# A nanobody against a DUF1330 domain-containing protein

The starting design is a 126-residue nanobody that sits across a helical stretch and the neighbouring strands of its target, a DUF1330 domain-containing protein.

Target: MSKAYWVSCYREISDPKKYASYIQLAIPAIAAGGGVFLARDVAAYAYEDGQQDRTIIIEFPDLESARATHDGEAYAAALEALGDGAVRDIRLVGGVSQA

Starting design: EVQLVESGGGLVQAGDSLRLSCTASGRTYGIDAVAWFRQAPGKEREFVSVIRLDGGSTDYADSVRGRFSISADSAKNTVYLQMNSLKPEDTAVYYCAVTYSYSYSRHRNERWYAHWGQGTQVTVSS

Structure prediction before any mutation:
Amino acid sequence: MSKAYWVSCYREISDPKKYASYIQLAIPAIAAGGGVFLARDVAAYAYEDGQQDRTIIIEFPDLESARATHDGEAYAAALEALGDGAVRDIRLVGGVSQA
Amino acid sequence: EVQLVESGGGLVQAGDSLRLSCTASGRTYGIDAVAWFRQAPGKEREFVSVIRLDGGSTDYADSVRGRFSISADSAKNTVYLQMNSLKPEDTAVYYCAVTYSYSYSRHRNERWYAHWGQGTQVTVSS
Repeated sequence: MSKAYWVSCYREISDPKKYASYIQLAIPAIAAGGGVFLARDVAAYAYEDGQQDRTIIIEFPDLESARATHDGEAYAAALEALGDGAVRDIRLVGGVSQA
Repeated sequence: EVQLVESGGGLVQAGDSLRLSCTASGRTYGIDAVAWFRQAPGKEREFVSVIRLDGGSTDYADSVRGRFSISADSAKNTVYLQMNSLKPEDTAVYYCAVTYSYSYSRHRNERWYAHWGQGTQVTVSS
């Protein structure tokens, strides 16, 4: 099974307090699903349509565990806390196979 | 929830030093950076310094650069502000605050800090 990646590209954080509440719930939910943060920062550079905003890369053991984490009750609670406090482009993608 | 408690303020003479402490308790995971802000009577709250917890990078307001030093002790969940060569214009209530969304371009703006301490008074007499 190839690793999988949860990629979040933030467009806007309009409510930093809702975002803080989301993070406090999301981090343990992601850890319980087997996620490990590889990147968690504002993009150092942005090209073309890219935005110099928070960019998150989380590695999971496989795509199913990433999807189960996103669709699970623990993460749903984090999403409720977030409400309308941020706008994100979130993608789950399988990693490439080693040659 | 996270709770922040500042300590170390007081009344000192110009040229003296003080060290402020900011201790975090409760849900401390996910904190990206800790900053100090200050507010003098009748003025807006202004940025003093920030430390990023991952990697320890720092920034300072121009008015304190070279005199103040920020550091972190992750084992004690505590951030320190060492204030040397204090001046009367450093008189203010000093607040610590945490952000979960550190940005090099935005970290000086207080709107990005979600939790704040009650503040500690620093008074520098001439």

All structures and binding effects here are computed, not measured, and may be mistaken. Numbering is sequential along each chain and follows no antibody scheme.

On the helical side, binder R27, Y29, Y100, S101, W112 and A114 cover the target from P16 to P28, with W112 also reaching strand residue I13. The other side is charged: binder D32 pairs with target R40 and R54, binder R52 with target D41, and binder R106 with target D53. This design is the first reference, the best so far, on which a variant is built and against which it is judged.

1. The first variant changes CDR3: Y to F at position 100, S to R at position 101 and R to K at position 111. Y100 lies against target Y19, A20, I23 and Q24, hydrogen-bonding to the last; S101 touches target Y19; and R111 bonds to the target's S14 backbone. The variant is predicted to engage the target far less strongly than the reference. No reliable pose emerges, and no single mutation can be blamed.

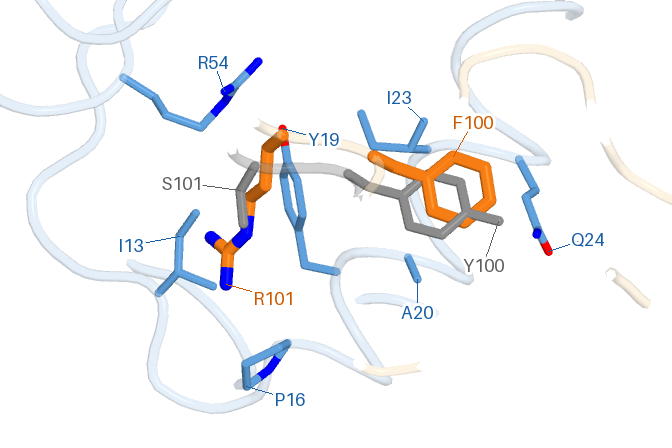
Y to F at position 100 and S to R at position 101, laid onto the earlier pose (old side chains gray, new orange), with target I13, P16, Y19, A20, I23, Q24 and R54 in blue. Each close-up shows one of several predicted models, with close polar atoms joined by dashes; a bond that most other predictions lack is treated as absent in the text.

2. Next come D to E at position 32, the CDR1 partner of target R40 and R54, and S to D at position 101, beside target Y19. Introducing them is expected to raise binding, and both are carried forward. E32 keeps the salt bridges and also leans on R40, while D101 contacts target I13, Y19 and R54, pairing with the arginine. Slightly longer side chains may fill this region better, though their contributions cannot be separated.

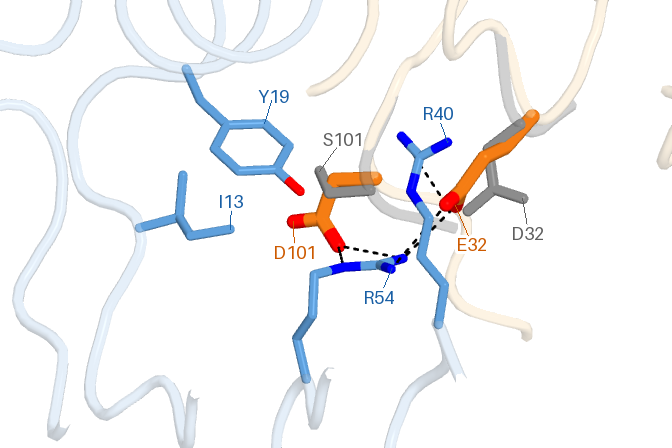
S to D at position 101 and D to E at position 32, with target I13, Y19, R40 and R54.

3. Y to K at position 104 changes a CDR3 residue with no lasting target contact. The modelled grip tightens, and K104 joins the reference. The lysine makes no lasting contact either, so the contacts leave this gain unexplained.

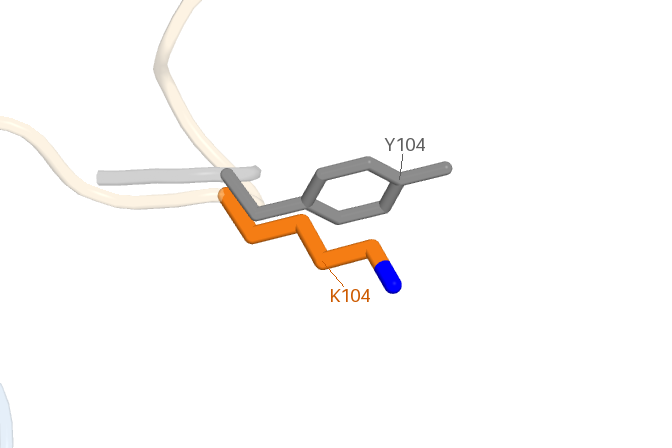
Y to K at position 104, with no target residue near enough to draw.

4. E to Y at position 32 replaces the acid paired with target R40 and R54. For this binder, the mutation is predicted to hinder binding severely. The variant cannot be placed with confidence; presumably a bulky, neutral ring is a poor substitute for a carboxylate beside these arginines.

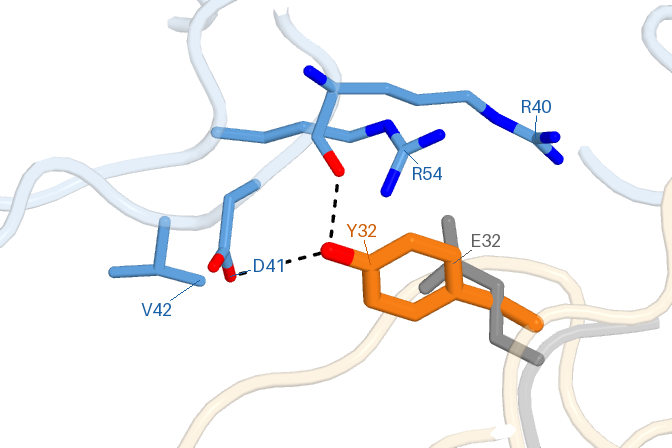
E to Y at position 32, with target R40, D41, V42 and R54.

5. This variant combines G to Y at position 30, D to S at position 101 and Y to L at position 102. The G30 backbone bonds to target R40, D101 sits against target I13, Y19 and R54, and Y102 grazes target V42 and R54. Set against the reference, it is a much weaker predicted binder. Its pose is uncertain. Crowding where the glycine was is plausible, but that mutation is not isolated.

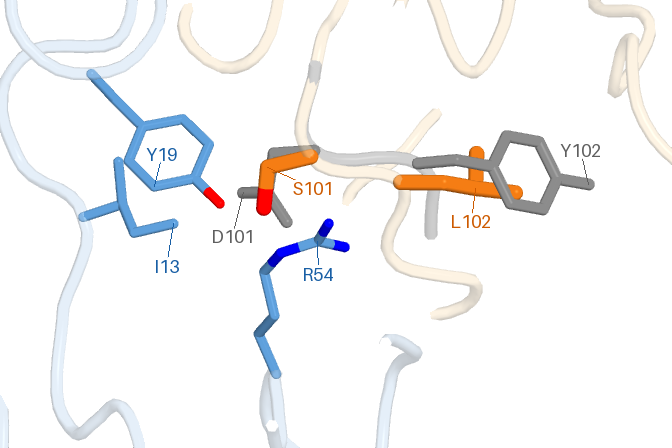
D to S at position 101 and Y to L at position 102, with target I13, Y19 and R54.

6. T to N at position 28 alters a CDR1 residue that has no consistent partner on the target. The variant is computed to engage more strongly and becomes the reference. N28 only brushes target Q24, but the binder's Y29 backbone gains a hydrogen bond to that glutamine. Binder R27 stops packing against Q24, and binder Y100 loses its Q24 bond and its contact with target I23. The benefit may come from a resettling of the loop.

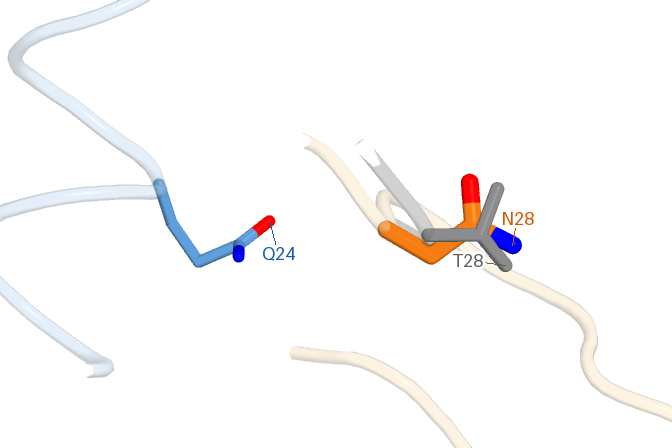
T to N at position 28, with target Q24.

7. S to E at position 103 lengthens a CDR3 side chain that just reaches target V42. Introducing it is expected to lower binding sharply. E103 now rests on V42, and binder Y100 and R111 gain contacts with target Q24 and P16, respectively. However, Y100 loses its backbone bond to target R40, and binder D101 leaves target I13 and Y19. A charge pressed against valine probably displaces the loop.

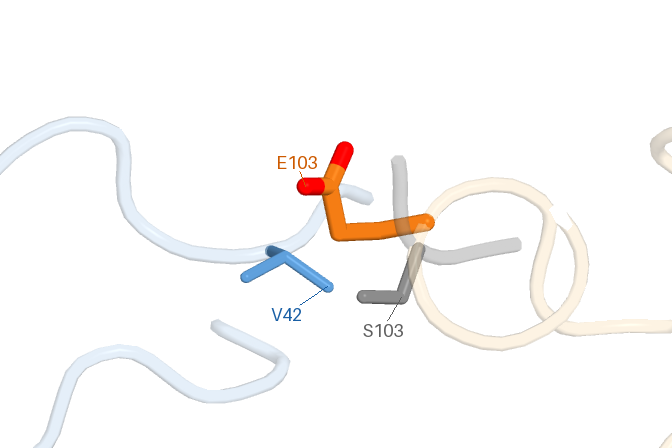
S to E at position 103, with target V42.

8. Y to F at position 29 comes with R to D at position 111. Y29 covers target Q24, I27 and P28, and R111 bonds to the target's S14 backbone. The predicted grip loosens. F29 preserves the tyrosine's contacts and binder N28 gains a backbone bond to Q24, but D111 loses the S14 bond and merely skims target P16. The aspartate, short and unable to donate that bond, seems the likelier cause.

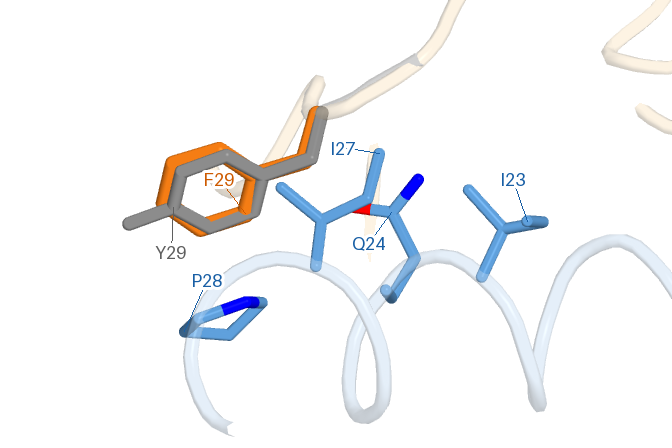
Y to F at position 29, with target I23, Q24, I27 and P28.

9. Y to F at position 102 removes the hydroxyl from a residue in glancing contact with target V42 and R54. The mutation is modelled as roughly binding-neutral, and the reference keeps Y102. F102 makes the same faint contacts, suggesting that the hydroxyl contributes little.

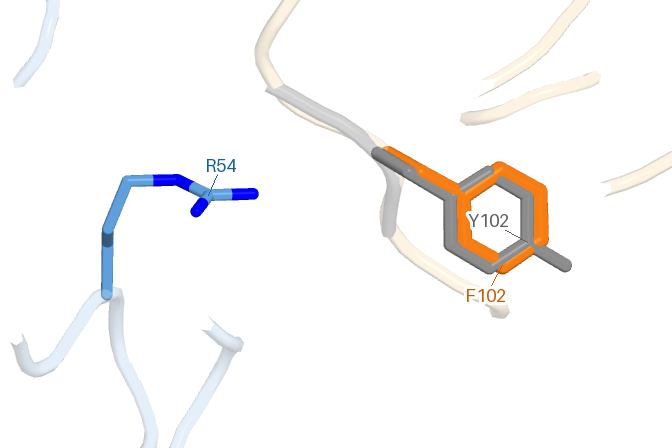
Y to F at position 102, with target R54.

10. E to Y at position 32 recurs, now with binder N28 present, again replacing the partner of target R40 and R54. Against the reference, this is a far weaker binder in the prediction. Once more there is no dependable pose, so the change at position 28 apparently cannot make up for the missing acid.

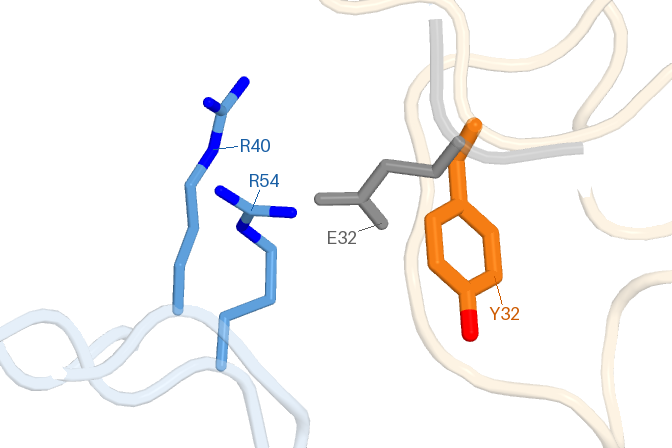
E to Y at position 32, with target R40 and R54.

11. D to N at position 54 neutralizes a residue in the binder's CDR2 that makes no persistent target contact. The variant is predicted to engage about as strongly as the reference and is not kept. N54 also finds no partner. The salt bridge from binder D101 to target R54 disappears, hinting that it is dispensable.

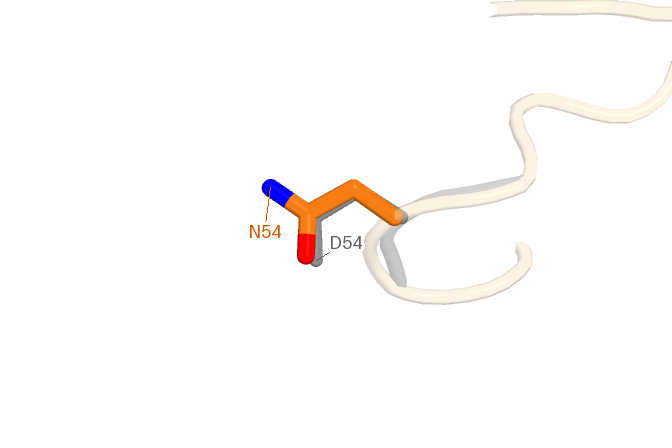
D to N at position 54 of the binder, with no target residue close enough to show.

12. D to N at position 101 takes the charge off the residue that touches target I13 and Y19 and pairs with target R54. Introducing it is expected to leave binding essentially intact, and the reference is unchanged. N101 keeps the packing without the salt bridge, so shape probably matters more than negative charge here.

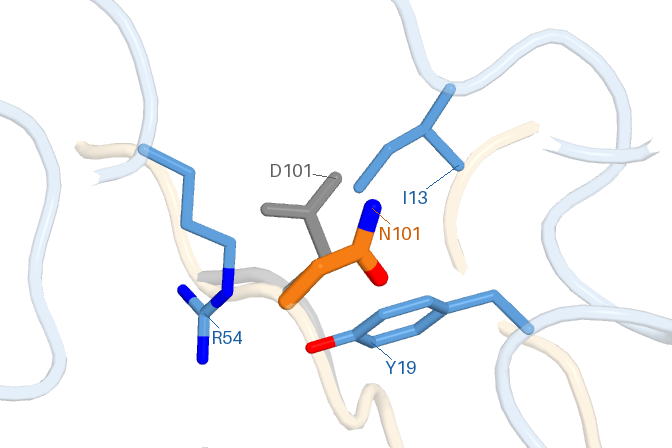
D to N at position 101, with target I13, Y19 and R54.

13. R to F at position 52 replaces the CDR2 arginine paired with target D41. The computed grip loosens greatly. F52 makes no stable contact, and binder Y100 loses its backbone bond to target R40. The salt bridge likely helps hold the binder against this strand, a job that an uncharged ring cannot do.

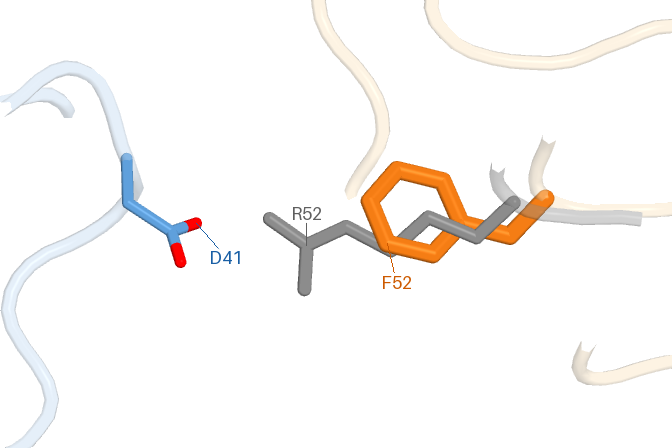
R to F at position 52, with target D41.

14. E to L at position 32 swaps the acid facing target R40 and R54 for a hydrophobic residue of similar size. The mutation strongly hinders predicted binding. L32 still touches R40, but the salt bridges are gone. CDR3 contacts also change, with gains at target I23 and R54 and losses at target K17, Y19 and R40. Since leucine and tyrosine both fare badly, the negative charge appears to be what this position needs.

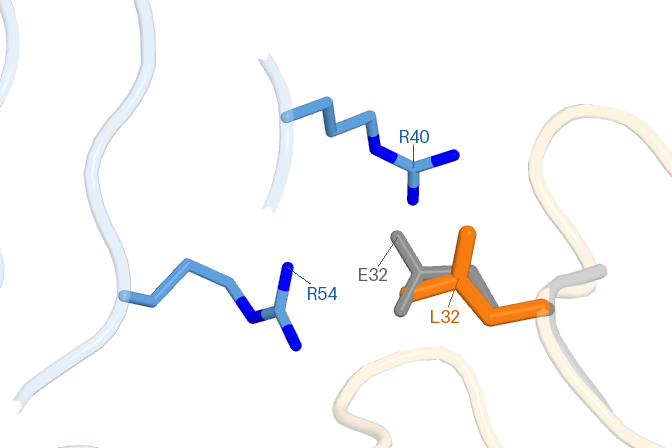
E to L at position 32, with target R40 and R54.

15. This variant carries Y to F at position 29, I to P at position 31 and D to N at position 101. Y29 lies on target Q24, I27 and P28, I31 has no regular contact, and D101 meets target I13, Y19 and R54. Set against the reference, it is a stronger predicted binder, and all three mutations are kept. F29 and N101 retain the packing, without the salt bridge at 101, and P31 stays off the target. Binder Y100 regains target I23 and the binder's Y102 backbone bonds to R54, while binder A114 leaves target K17. Proline may stiffen CDR1 in a useful shape, but it is not tested alone.

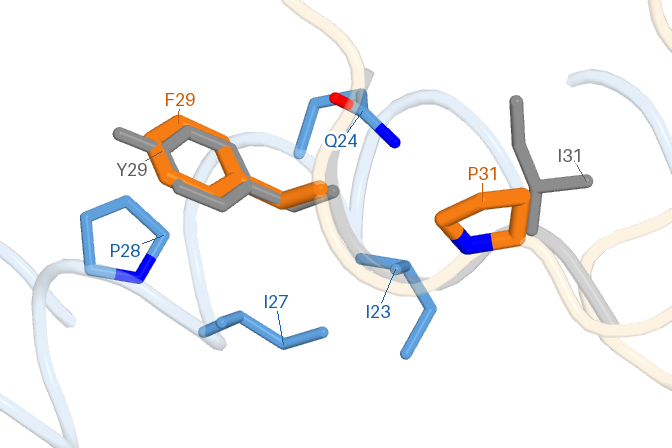
Y to F at position 29 and I to P at position 31, with target I23, Q24, I27 and P28.

16. W to Y at position 112 shrinks the CDR3 ring lying over target I13 and P16. The variant is predicted to engage less strongly than the reference. Y112 scarcely reaches P16, and binder Y102 loses its backbone bond to target R54. The broader indole is probably better at spanning this hydrophobic patch.

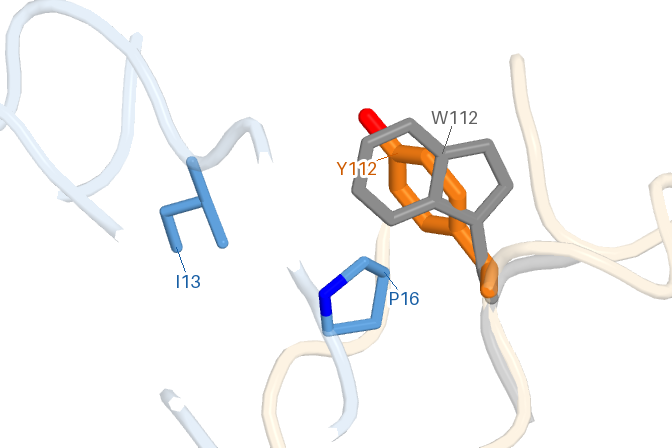
W to Y at position 112, with target I13 and P16.

17. F to T at position 29 is paired with G to E at position 30. F29 covers target Q24, I27 and P28, and the G30 backbone bonds to target R40. Introducing both is expected to lower binding substantially. T29 touches target I23 and Q24 but gives up I27 and P28, and E30 holds no contact. Binder Y100 gains contact with Q24 but loses its bond to R40, and binder E32 no longer packs against that arginine. Losing the ring, the glycine or both could be responsible.

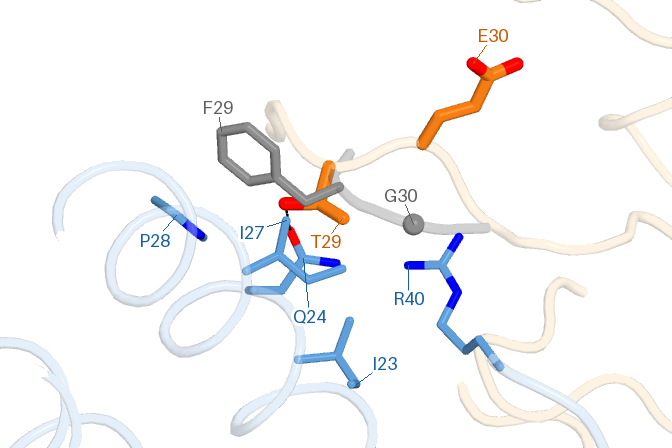
F to T at position 29 and G to E at position 30, with target I23, Q24, I27, P28 and R40.

The best design overall is variant 15, which differs from the start by N28, F29, P31, E32, N101 and K104. It is predicted to bind far better than the starting design, with a confidently modelled interface.

Final design: EVQLVESGGGLVQAGDSLRLSCTASGRNFGPEAVAWFRQAPGKEREFVSVIRLDGGSTDYADSVRGRFSISADSAKNTVYLQMNSLKPEDTAVYYCAVTYNYSKSRHRNERWYAHWGQGTQVTVSS

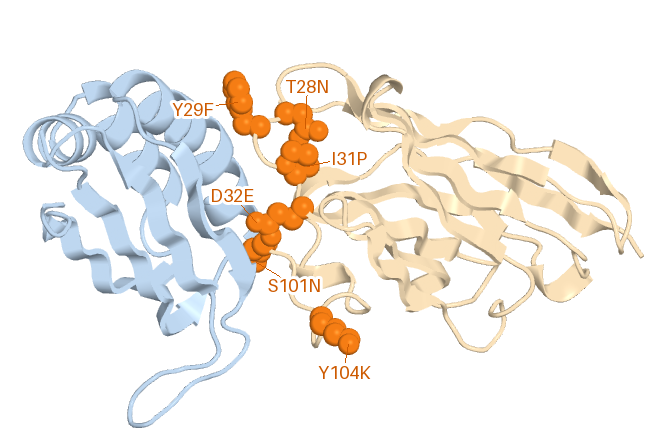
The final complex, with the target pale blue, the binder pale orange and side chains that differ from the start as orange spheres.

The predictions favor a binder that matches the charges on the target's strands: an acid at position 32 for target R40 and R54, and arginine at 52 for target D41. Along the helical side they favor aromatic rings, with binder F29 over target Q24, I27 and P28, binder Y100 over target A20 and I23, and tryptophan at 112 over target I13 and P16. Position 101 suits a compact aspartate or asparagine against target I13, Y19 and R54, while 102 tolerates tyrosine or phenylalanine. Binder G30 and R111 supply hydrogen bonds and look worth keeping, though both are changed only alongside other residues.

The predictions disfavor a hydrophobic or aromatic residue in place of the charges at 32 and 52, glutamate at 103 against target V42, and a smaller ring at 112. They also favor binder N28 and K104, a reminder that residues with little or no direct contact can still matter.